Side-chain requirements of a nanobody interface with barwin

The site considered here on barwin, a protein from barley (Hordeum vulgare), poses a problem of mixed chemistry. Tyrosine and histidine rings lie alongside acidic side chains and exposed backbone, so a binder has to cover aromatic surface while supplying partners for the polar groups it takes out of water. The binder is a nanobody, altered by successive swaps, and each variant is made from and compared with the best design so far, called the current lead. All structures and outcomes come from computation, and none is an experimental measurement.

The target sequence is: QQANDVRATYHYYRPAQNNWDLGAPAVSAYCATWDASKPLSWRSKYGWTAFCGPAGPRGQAACGKCLRVTNPATGAQITARIVDQCANGGLDLDWDTVFTKIDTNGIGYQQGHLNVNYQFVDCRD

The starting nanobody is: EVQLVESGGGLVQPGGSLTLSCAASGFTFSGYIMAWYRQAPGKKRELVAYIKEFGRAYYMKSVKGRFTISRDNAKNSVYLQMNSLRAEDTAVYYCAAGLHPTRADYWGQGTLVTVSS

In silico complex, binder last:
């Protein structure tokens, strides 16, 4: 499954500062219920994102899945792991581990979001 | 007209607590990210905490675990509960609102918090 021209906002999860702990009080990710006990190598393998569509599984079924996220304005790509829900109709990317990596020209920061394409991909766990 | 009105600042001893409040009007509060910033004399204004529309929050490292941001959409209000206050928390605290977590569109006038023996 995939989608194009998807709104991607950002959030400060601070994964490294929070020891990649999905259940930390400062993180409180939706997917922590099922994934907080995963080893650090899994939790830190990819940057984090919240996912709310428009195409793909919903709720728990989306947790732990991986997205290849593309900024079509620059061609920048990165793989991110779904750790949370959102309400913006698209993606809410962790700032440090995802958003800054694909906002290479700074326009997404200036506008407060990117428009991205995404594709569900194998996490290769 | 958009207004953000802070209250609750004052003088407090180290280790003490204060609750800052911000009453908002003139925009659809529930659709905005609300934030607290602070500015000490001679320093740049810095982000202290924000809270997204549905309650996800961020805290700067030096206040994490001591401060709690919350919002009440029914009262168009945002709060900052400040515990275990330290001298370095002394600053003017500003309420802010925006559609982006780290870039505010609207600002309050500020409320002074002084932490001193």

Residues are numbered sequentially along each chain, without an antibody numbering scheme. In the starting model, the binder's CDR2 places Y50, K52 and R56 around target H11. Binder K52 also forms a salt bridge with target D92, and binder R56 pairs with target D84 and D92. From the same loop, F54 and Y58 rest against target A87 and Y12, respectively. CDR3 residues H100 to R103 meet target Y10, Y12 and the stretch from Y109 to G112, while framework K61 and K64 reach target Q17, N18 and A26.

With F54H+T102D, the modelled interface improves. The smaller, more polar histidine lies against target A87, as the phenylalanine does. Aspartate keeps the threonine's packing with target Y12, although the hydrogen bond to target Y10 is absent from this model. These contacts do not explain the gain, and neither swap can be credited alone. The variant becomes the current lead.

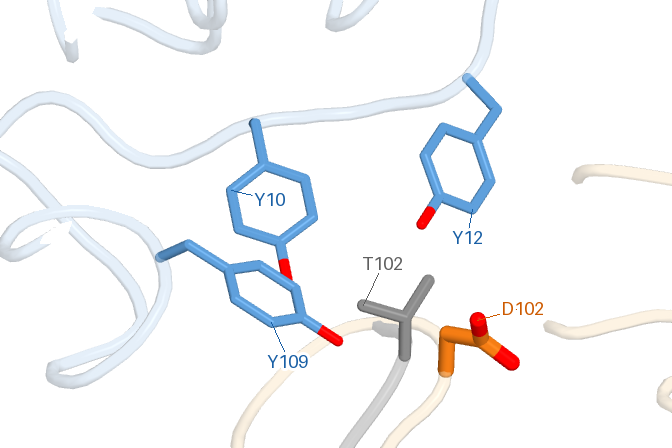
The T102D swap, with the old side chain in gray, the new one in orange, and target Y10, Y12 and Y109 in blue. The close-ups each come from a single predicted structure, whose polar contacts are dashed; a bond that most other predictions lack is treated as absent in the text.

The swap Y58E makes the modelled interface deteriorate sharply. In the current lead, this CDR2 tyrosine lies against target Y12, whereas the glutamate variant cannot be placed reliably on the target. A carboxylate is probably a poor substitute for a ring here, offering less packing surface and costing more to remove from water.

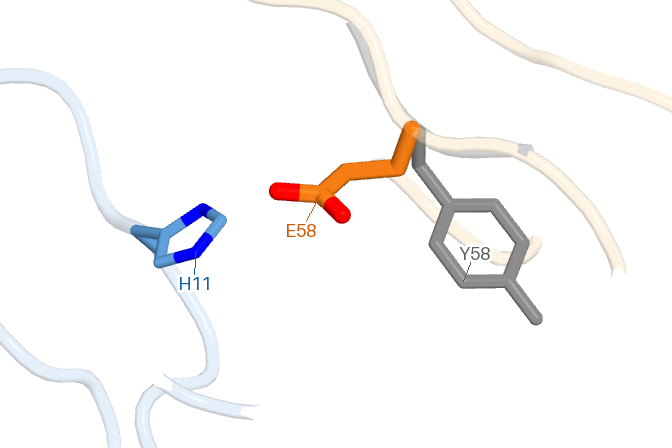
The Y58E swap and target H11, with the old binder laid onto the new pose.

When H100R is introduced in CDR3, the modelled interface improves. Histidine hydrogen-bonds to the backbone of target Q111, and arginine bonds to that of Q110 instead, while keeping contact with target G112. Its length and hydrogen-bond donors may make the backbone carbonyls of this stretch easier to reach. The swap is carried forward with H54 and D102.

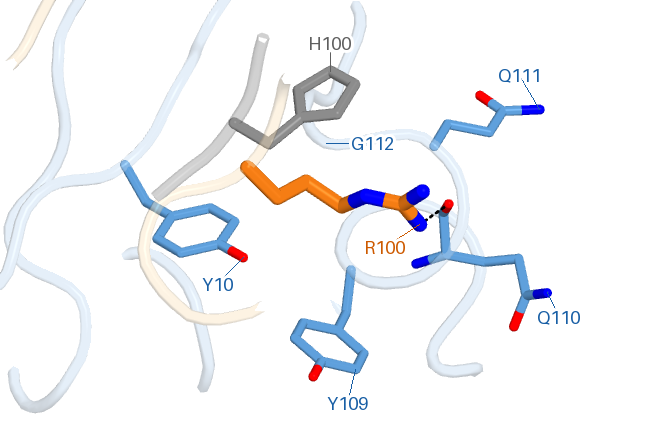
The H100R swap beside target Y10, Y109, Q110, Q111 and G112.

At the neighbouring position, P101M causes a large deterioration of the modelled interface. The proline sits against target Y10, and with methionine no dependable binding arrangement emerges. Proline restricts the backbone as well as providing a compact nonpolar surface, so its replacement may disturb the shape of CDR3.

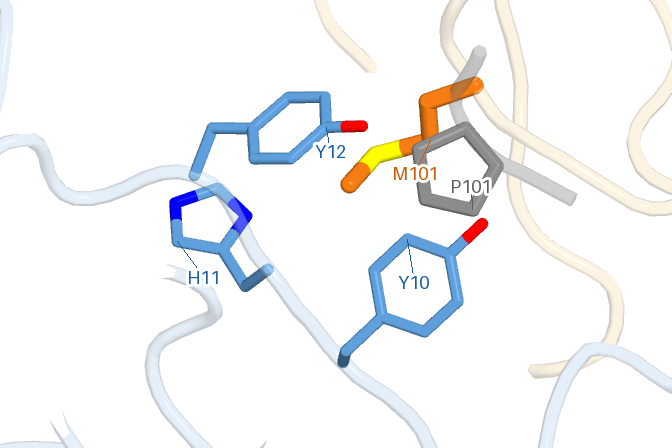
The P101M swap with target Y10, H11 and Y12.

The variant D102T restores the starting residue, and the modelled interface deteriorates severely. In the current lead, binder D102 now hydrogen-bonds to target Y10, Y12 and Y109 and packs against the latter two. The threonine variant has no trustworthy pose. A carboxylate can accept hydrogen bonds from several directions, which plausibly suits this tyrosine cluster. Threonine is accommodated in the starting design, however, so the size of the penalty may depend on the accompanying residues.

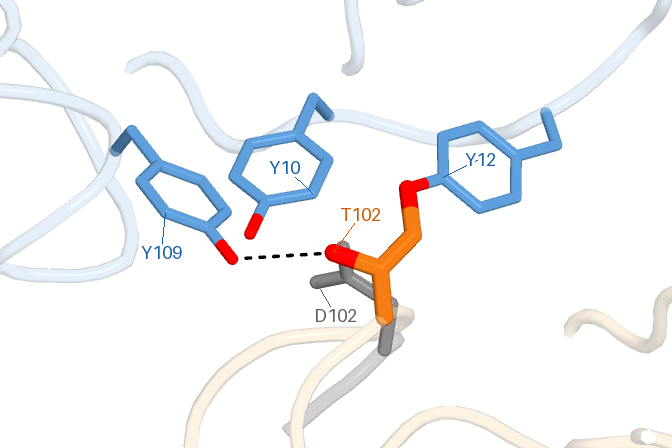
The D102T swap with target Y10, Y12 and Y109.

With H54M in CDR2, the modelled interface is essentially unchanged. Methionine only grazes target A87, where histidine packs against it. Elsewhere, binder Y59 gains contact with target A26, and binder R100 shifts its packing from target G112 to Y109 and Q110. These changes may offset one another, or the A87 contact may simply matter little. The current lead keeps H54.

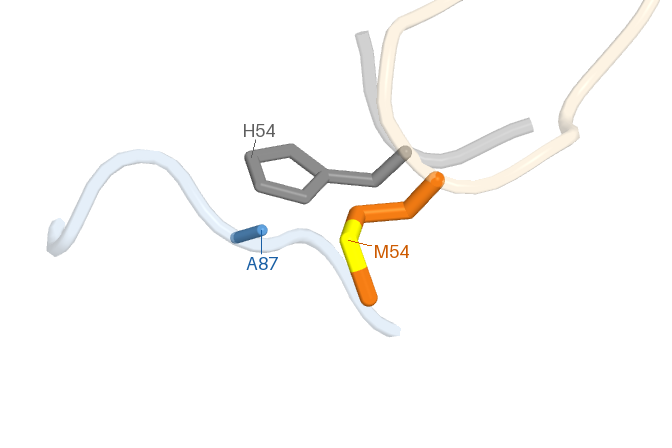
The H54M swap beside target A87.

The swap P101V leads to a steep deterioration in the modelled interface. Proline's contact with target Y10 gives way to a complex too uncertain to interpret. Valine is nonpolar and close to proline in size, so the result suggests that compactness is insufficient and that the ring, or the backbone geometry it imposes, matters.

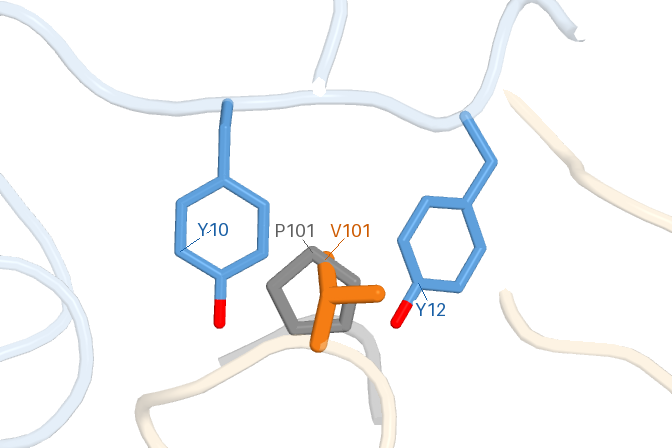
The P101V swap with target Y10 and Y12.

On introducing K52F in CDR2, the modelled interface deteriorates greatly. The lysine hydrogen-bonds to the backbone of target Y10, lies along target H11 and forms a salt bridge with target D92. Phenylalanine could in principle pack against a histidine, but it has neither a charge nor a side-chain donor, which may be why the variant finds no convincing position.

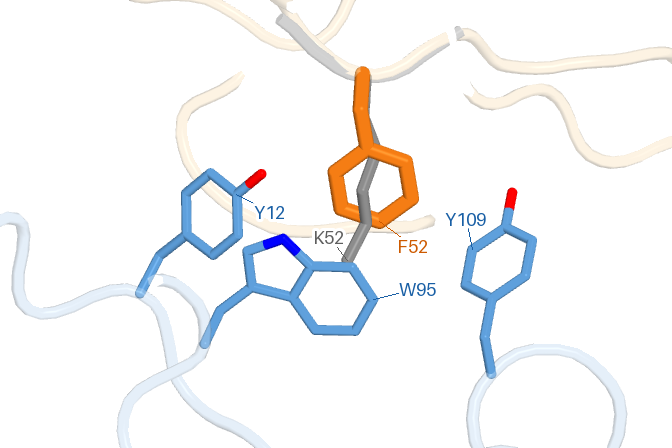
The K52F swap and target Y12, W95 and Y109, with the old binder laid onto the new pose.

For D102F, the modelled interface deteriorates heavily. The aspartate's hydrogen bonds to target Y10, Y12 and Y109 are unavailable to a phenyl ring, and the binder's placement becomes uncertain. Although the surroundings are aromatic, they appear to favor a small hydrogen-bond acceptor at this position over another ring.

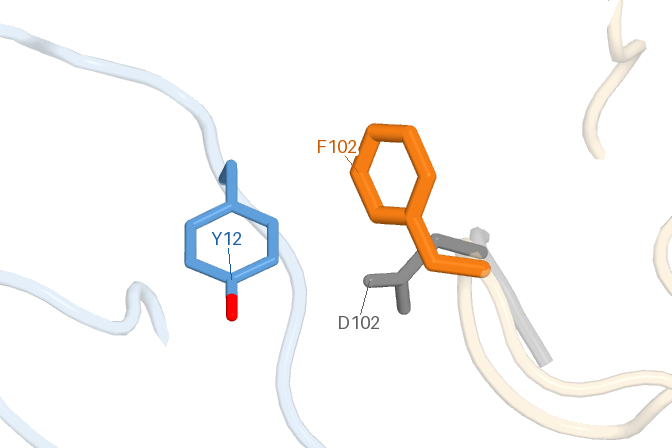
The D102F swap and target Y12, with the old binder superimposed on the new pose.

The variant K52M shows a large deterioration of the modelled interface and yields no reliable pose. Methionine resembles lysine in being long and unbranched, but lacks the ammonium group that can engage target D92 and the backbone of target Y10. Together with K52F, this suggests that nonpolar packing against target H11 cannot sustain the position alone.

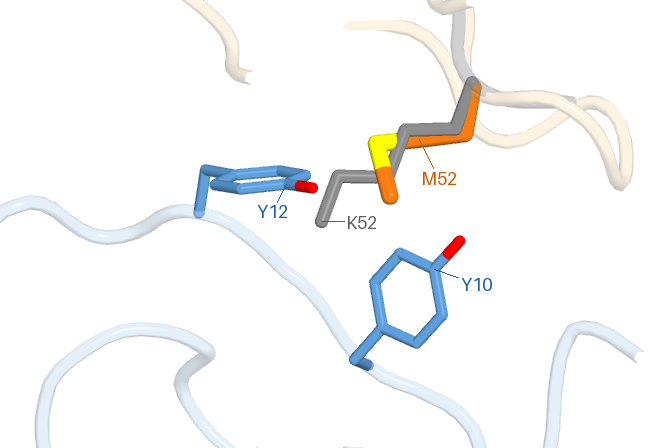
The K52M swap and target Y10 and Y12, with the old binder laid onto the new pose.

With H54F+R56N, both in CDR2, the modelled interface deteriorates. Phenylalanine extends the packing from target A87 to N88. Asparagine touches target C86 and hydrogen-bonds to D92, but gives up arginine's salt bridges with target D84 and D92, its packing against H11 and its bond to the Q85 backbone. Among other shifts, binder E53 gains a salt bridge with target R7, while binder K52 and Y58 lose their packing with target H11 and Y12. This variant alone cannot apportion the loss between the swaps.

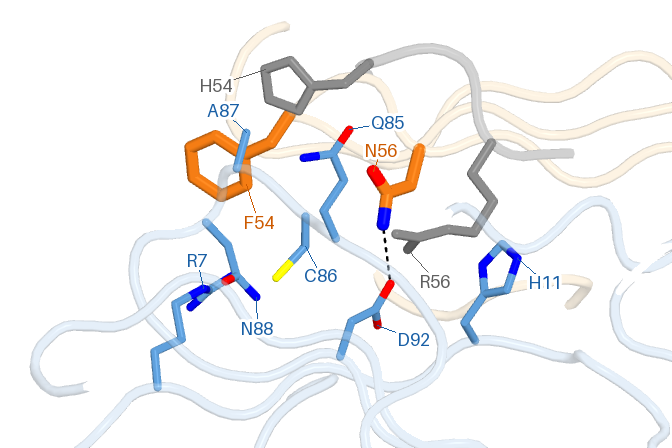
The H54F+R56N swaps with target R7, H11, Q85, C86, A87, N88 and D92.

When R56N is made alone, the modelled interface also deteriorates. Here asparagine stays against target H11 and hydrogen-bonds to target Y13 and D84, and binder K52 and H54 gain some packing nearby. The salt bridges from position 56 are missing in both asparagine variants, which suggests that neutral hydrogen bonds do not replace a positive charge beside target D84 and D92.

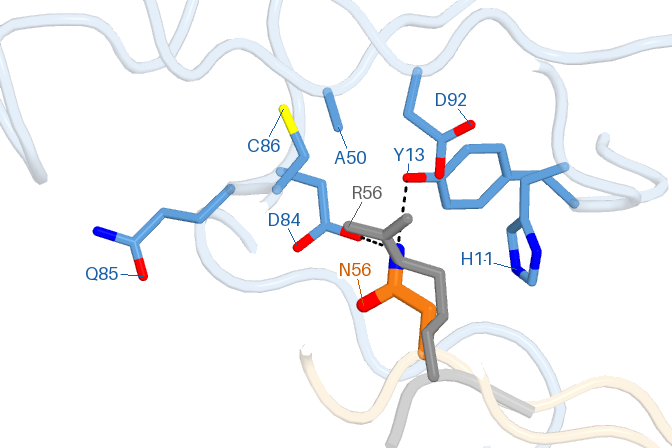
The R56N swap with target H11, Y13, D84, Q85, C86 and D92.

Under R56Y+D102F, the modelled interface deteriorates drastically, and the binder has no well-defined placement. Aromatic rings replace both the arginine that pairs with the target's aspartates and the aspartate that bonds to its tyrosines. Because D102F alone already causes a large loss, the variant says little about tyrosine at position 56.

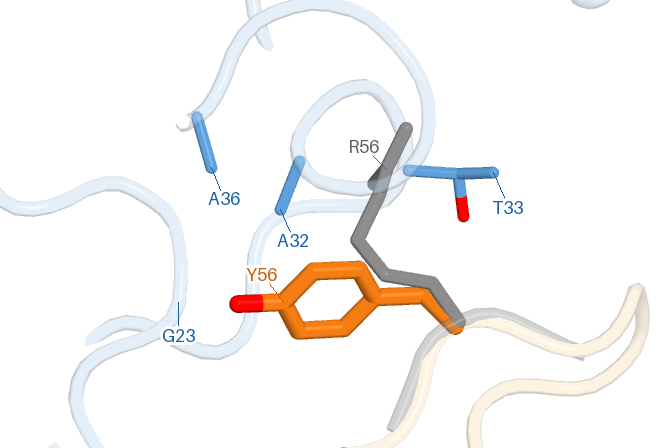
The R56Y swap and target G23, A32, T33 and A36, with the old binder superimposed on the new pose.

The swap R103G removes a CDR3 side chain, and the modelled interface improves. In the preceding model this arginine only brushes target Q110, and glycine makes no persistent contact, but binder R100 gains packing against target Y109. Less bulk, less nearby positive charge or a freer backbone may let the loop settle more favorably. G103 joins H54, R100 and D102 in the current lead.

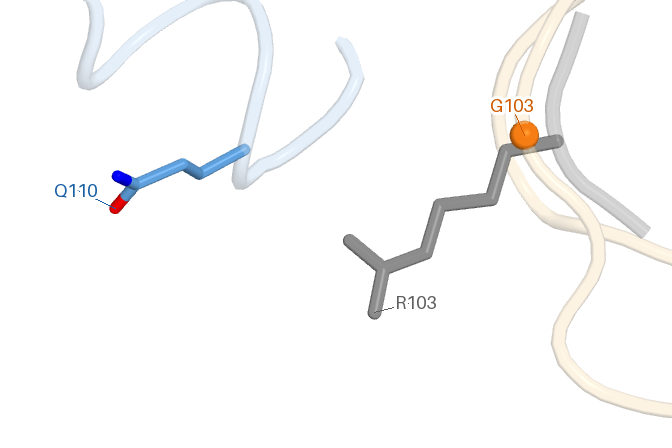
The R103G swap near target Q110.

Combining swaps in CDR2 as K52H+Y58F makes the modelled interface deteriorate sharply. Histidine keeps the bond to the backbone of target Y10 and both packs against and hydrogen-bonds to target H11, but the salt bridge with target D92 is lost. Phenylalanine retains contact with target Y12 and adds R14. The lost salt bridge would fit the other results at position 52, although removal of the tyrosine hydroxyl may also contribute.

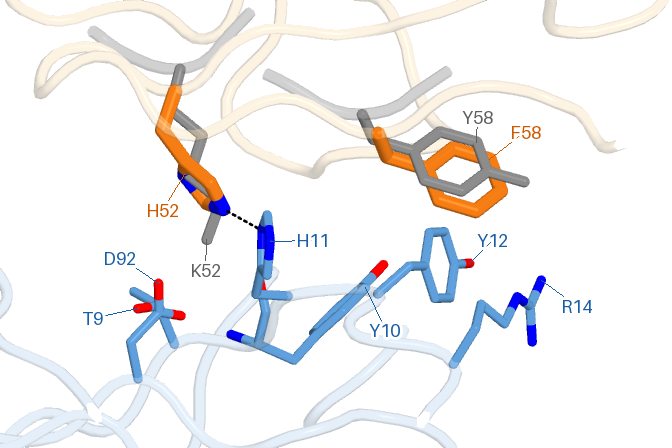
The K52H+Y58F swaps with target T9, Y10, H11, Y12, R14 and D92.

With A57L+P101L, the modelled interface deteriorates greatly. In CDR2, position 57 makes only marginal contact with target H11 as either residue. In CDR3, leucine extends proline's packing from target Y10 to H11 and Y12, and its backbone hydrogen-bonds to Y10. Further contacts appear, including binder L47 against target Y12, but binder K52 and H54 lose their packing with target H11 and A87, and binder R100 loses its bond to the target Y109 backbone. The outcome is consistent with the other proline replacements, though A57L is not tested separately.

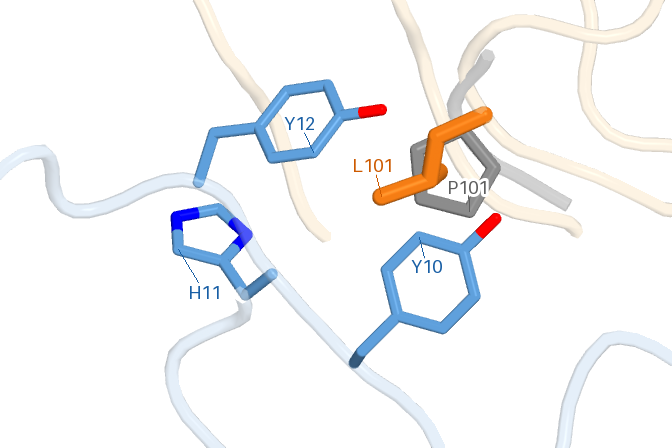
The P101L swap with target Y10, H11 and Y12.

The best design overall carries F54H+H100R+T102D+R103G. Its modelled interface is greatly improved over the start, although the predicted complex is only moderately confident.

Its sequence is: EVQLVESGGGLVQPGGSLTLSCAASGFTFSGYIMAWYRQAPGKKRELVAYIKEHGRAYYMKSVKGRFTISRDNAKNSVYLQMNSLRAEDTAVYYCAAGLRPDGADYWGQGTLVTVSS

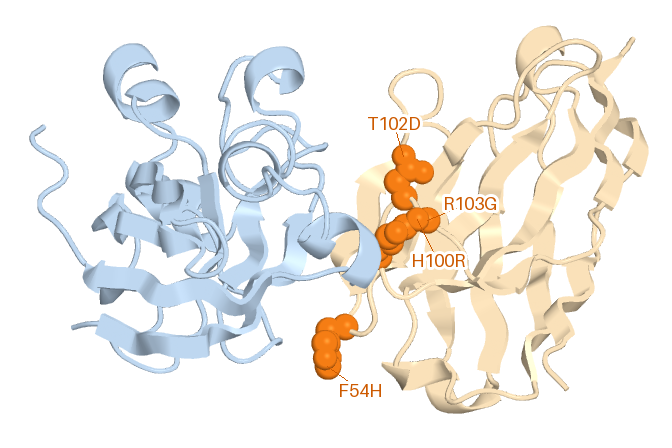
The whole final complex, with the target in pale blue, the binder in pale orange and the side chains that differ from the start as orange spheres.

The predictions favor a binder that brings positive charge to the acidic patch beside target H11. In the final model, binder K52 pairs with target D92 and binder R56 with target D84, and both lie against H11. Binder Y50 and Y58 supply aromatic packing around target H11 and Y12, although Y50 is never varied. Position 54 appears more tolerant, with histidine and methionine faring alike.

In CDR3, the predictions favor arginine at 100, which reaches the backbone of target Y109, proline at 101 against target Y10, and aspartate at 102, which retains a hydrogen bond to target Y12 in the final model. Glycine is preferred to arginine at 103, where no steady contact seems necessary. They argue against neutral replacements for binder K52, R56 or D102, an acidic residue at 58, and open-chain hydrophobic residues in place of P101, even where the new side chain touches more of the target.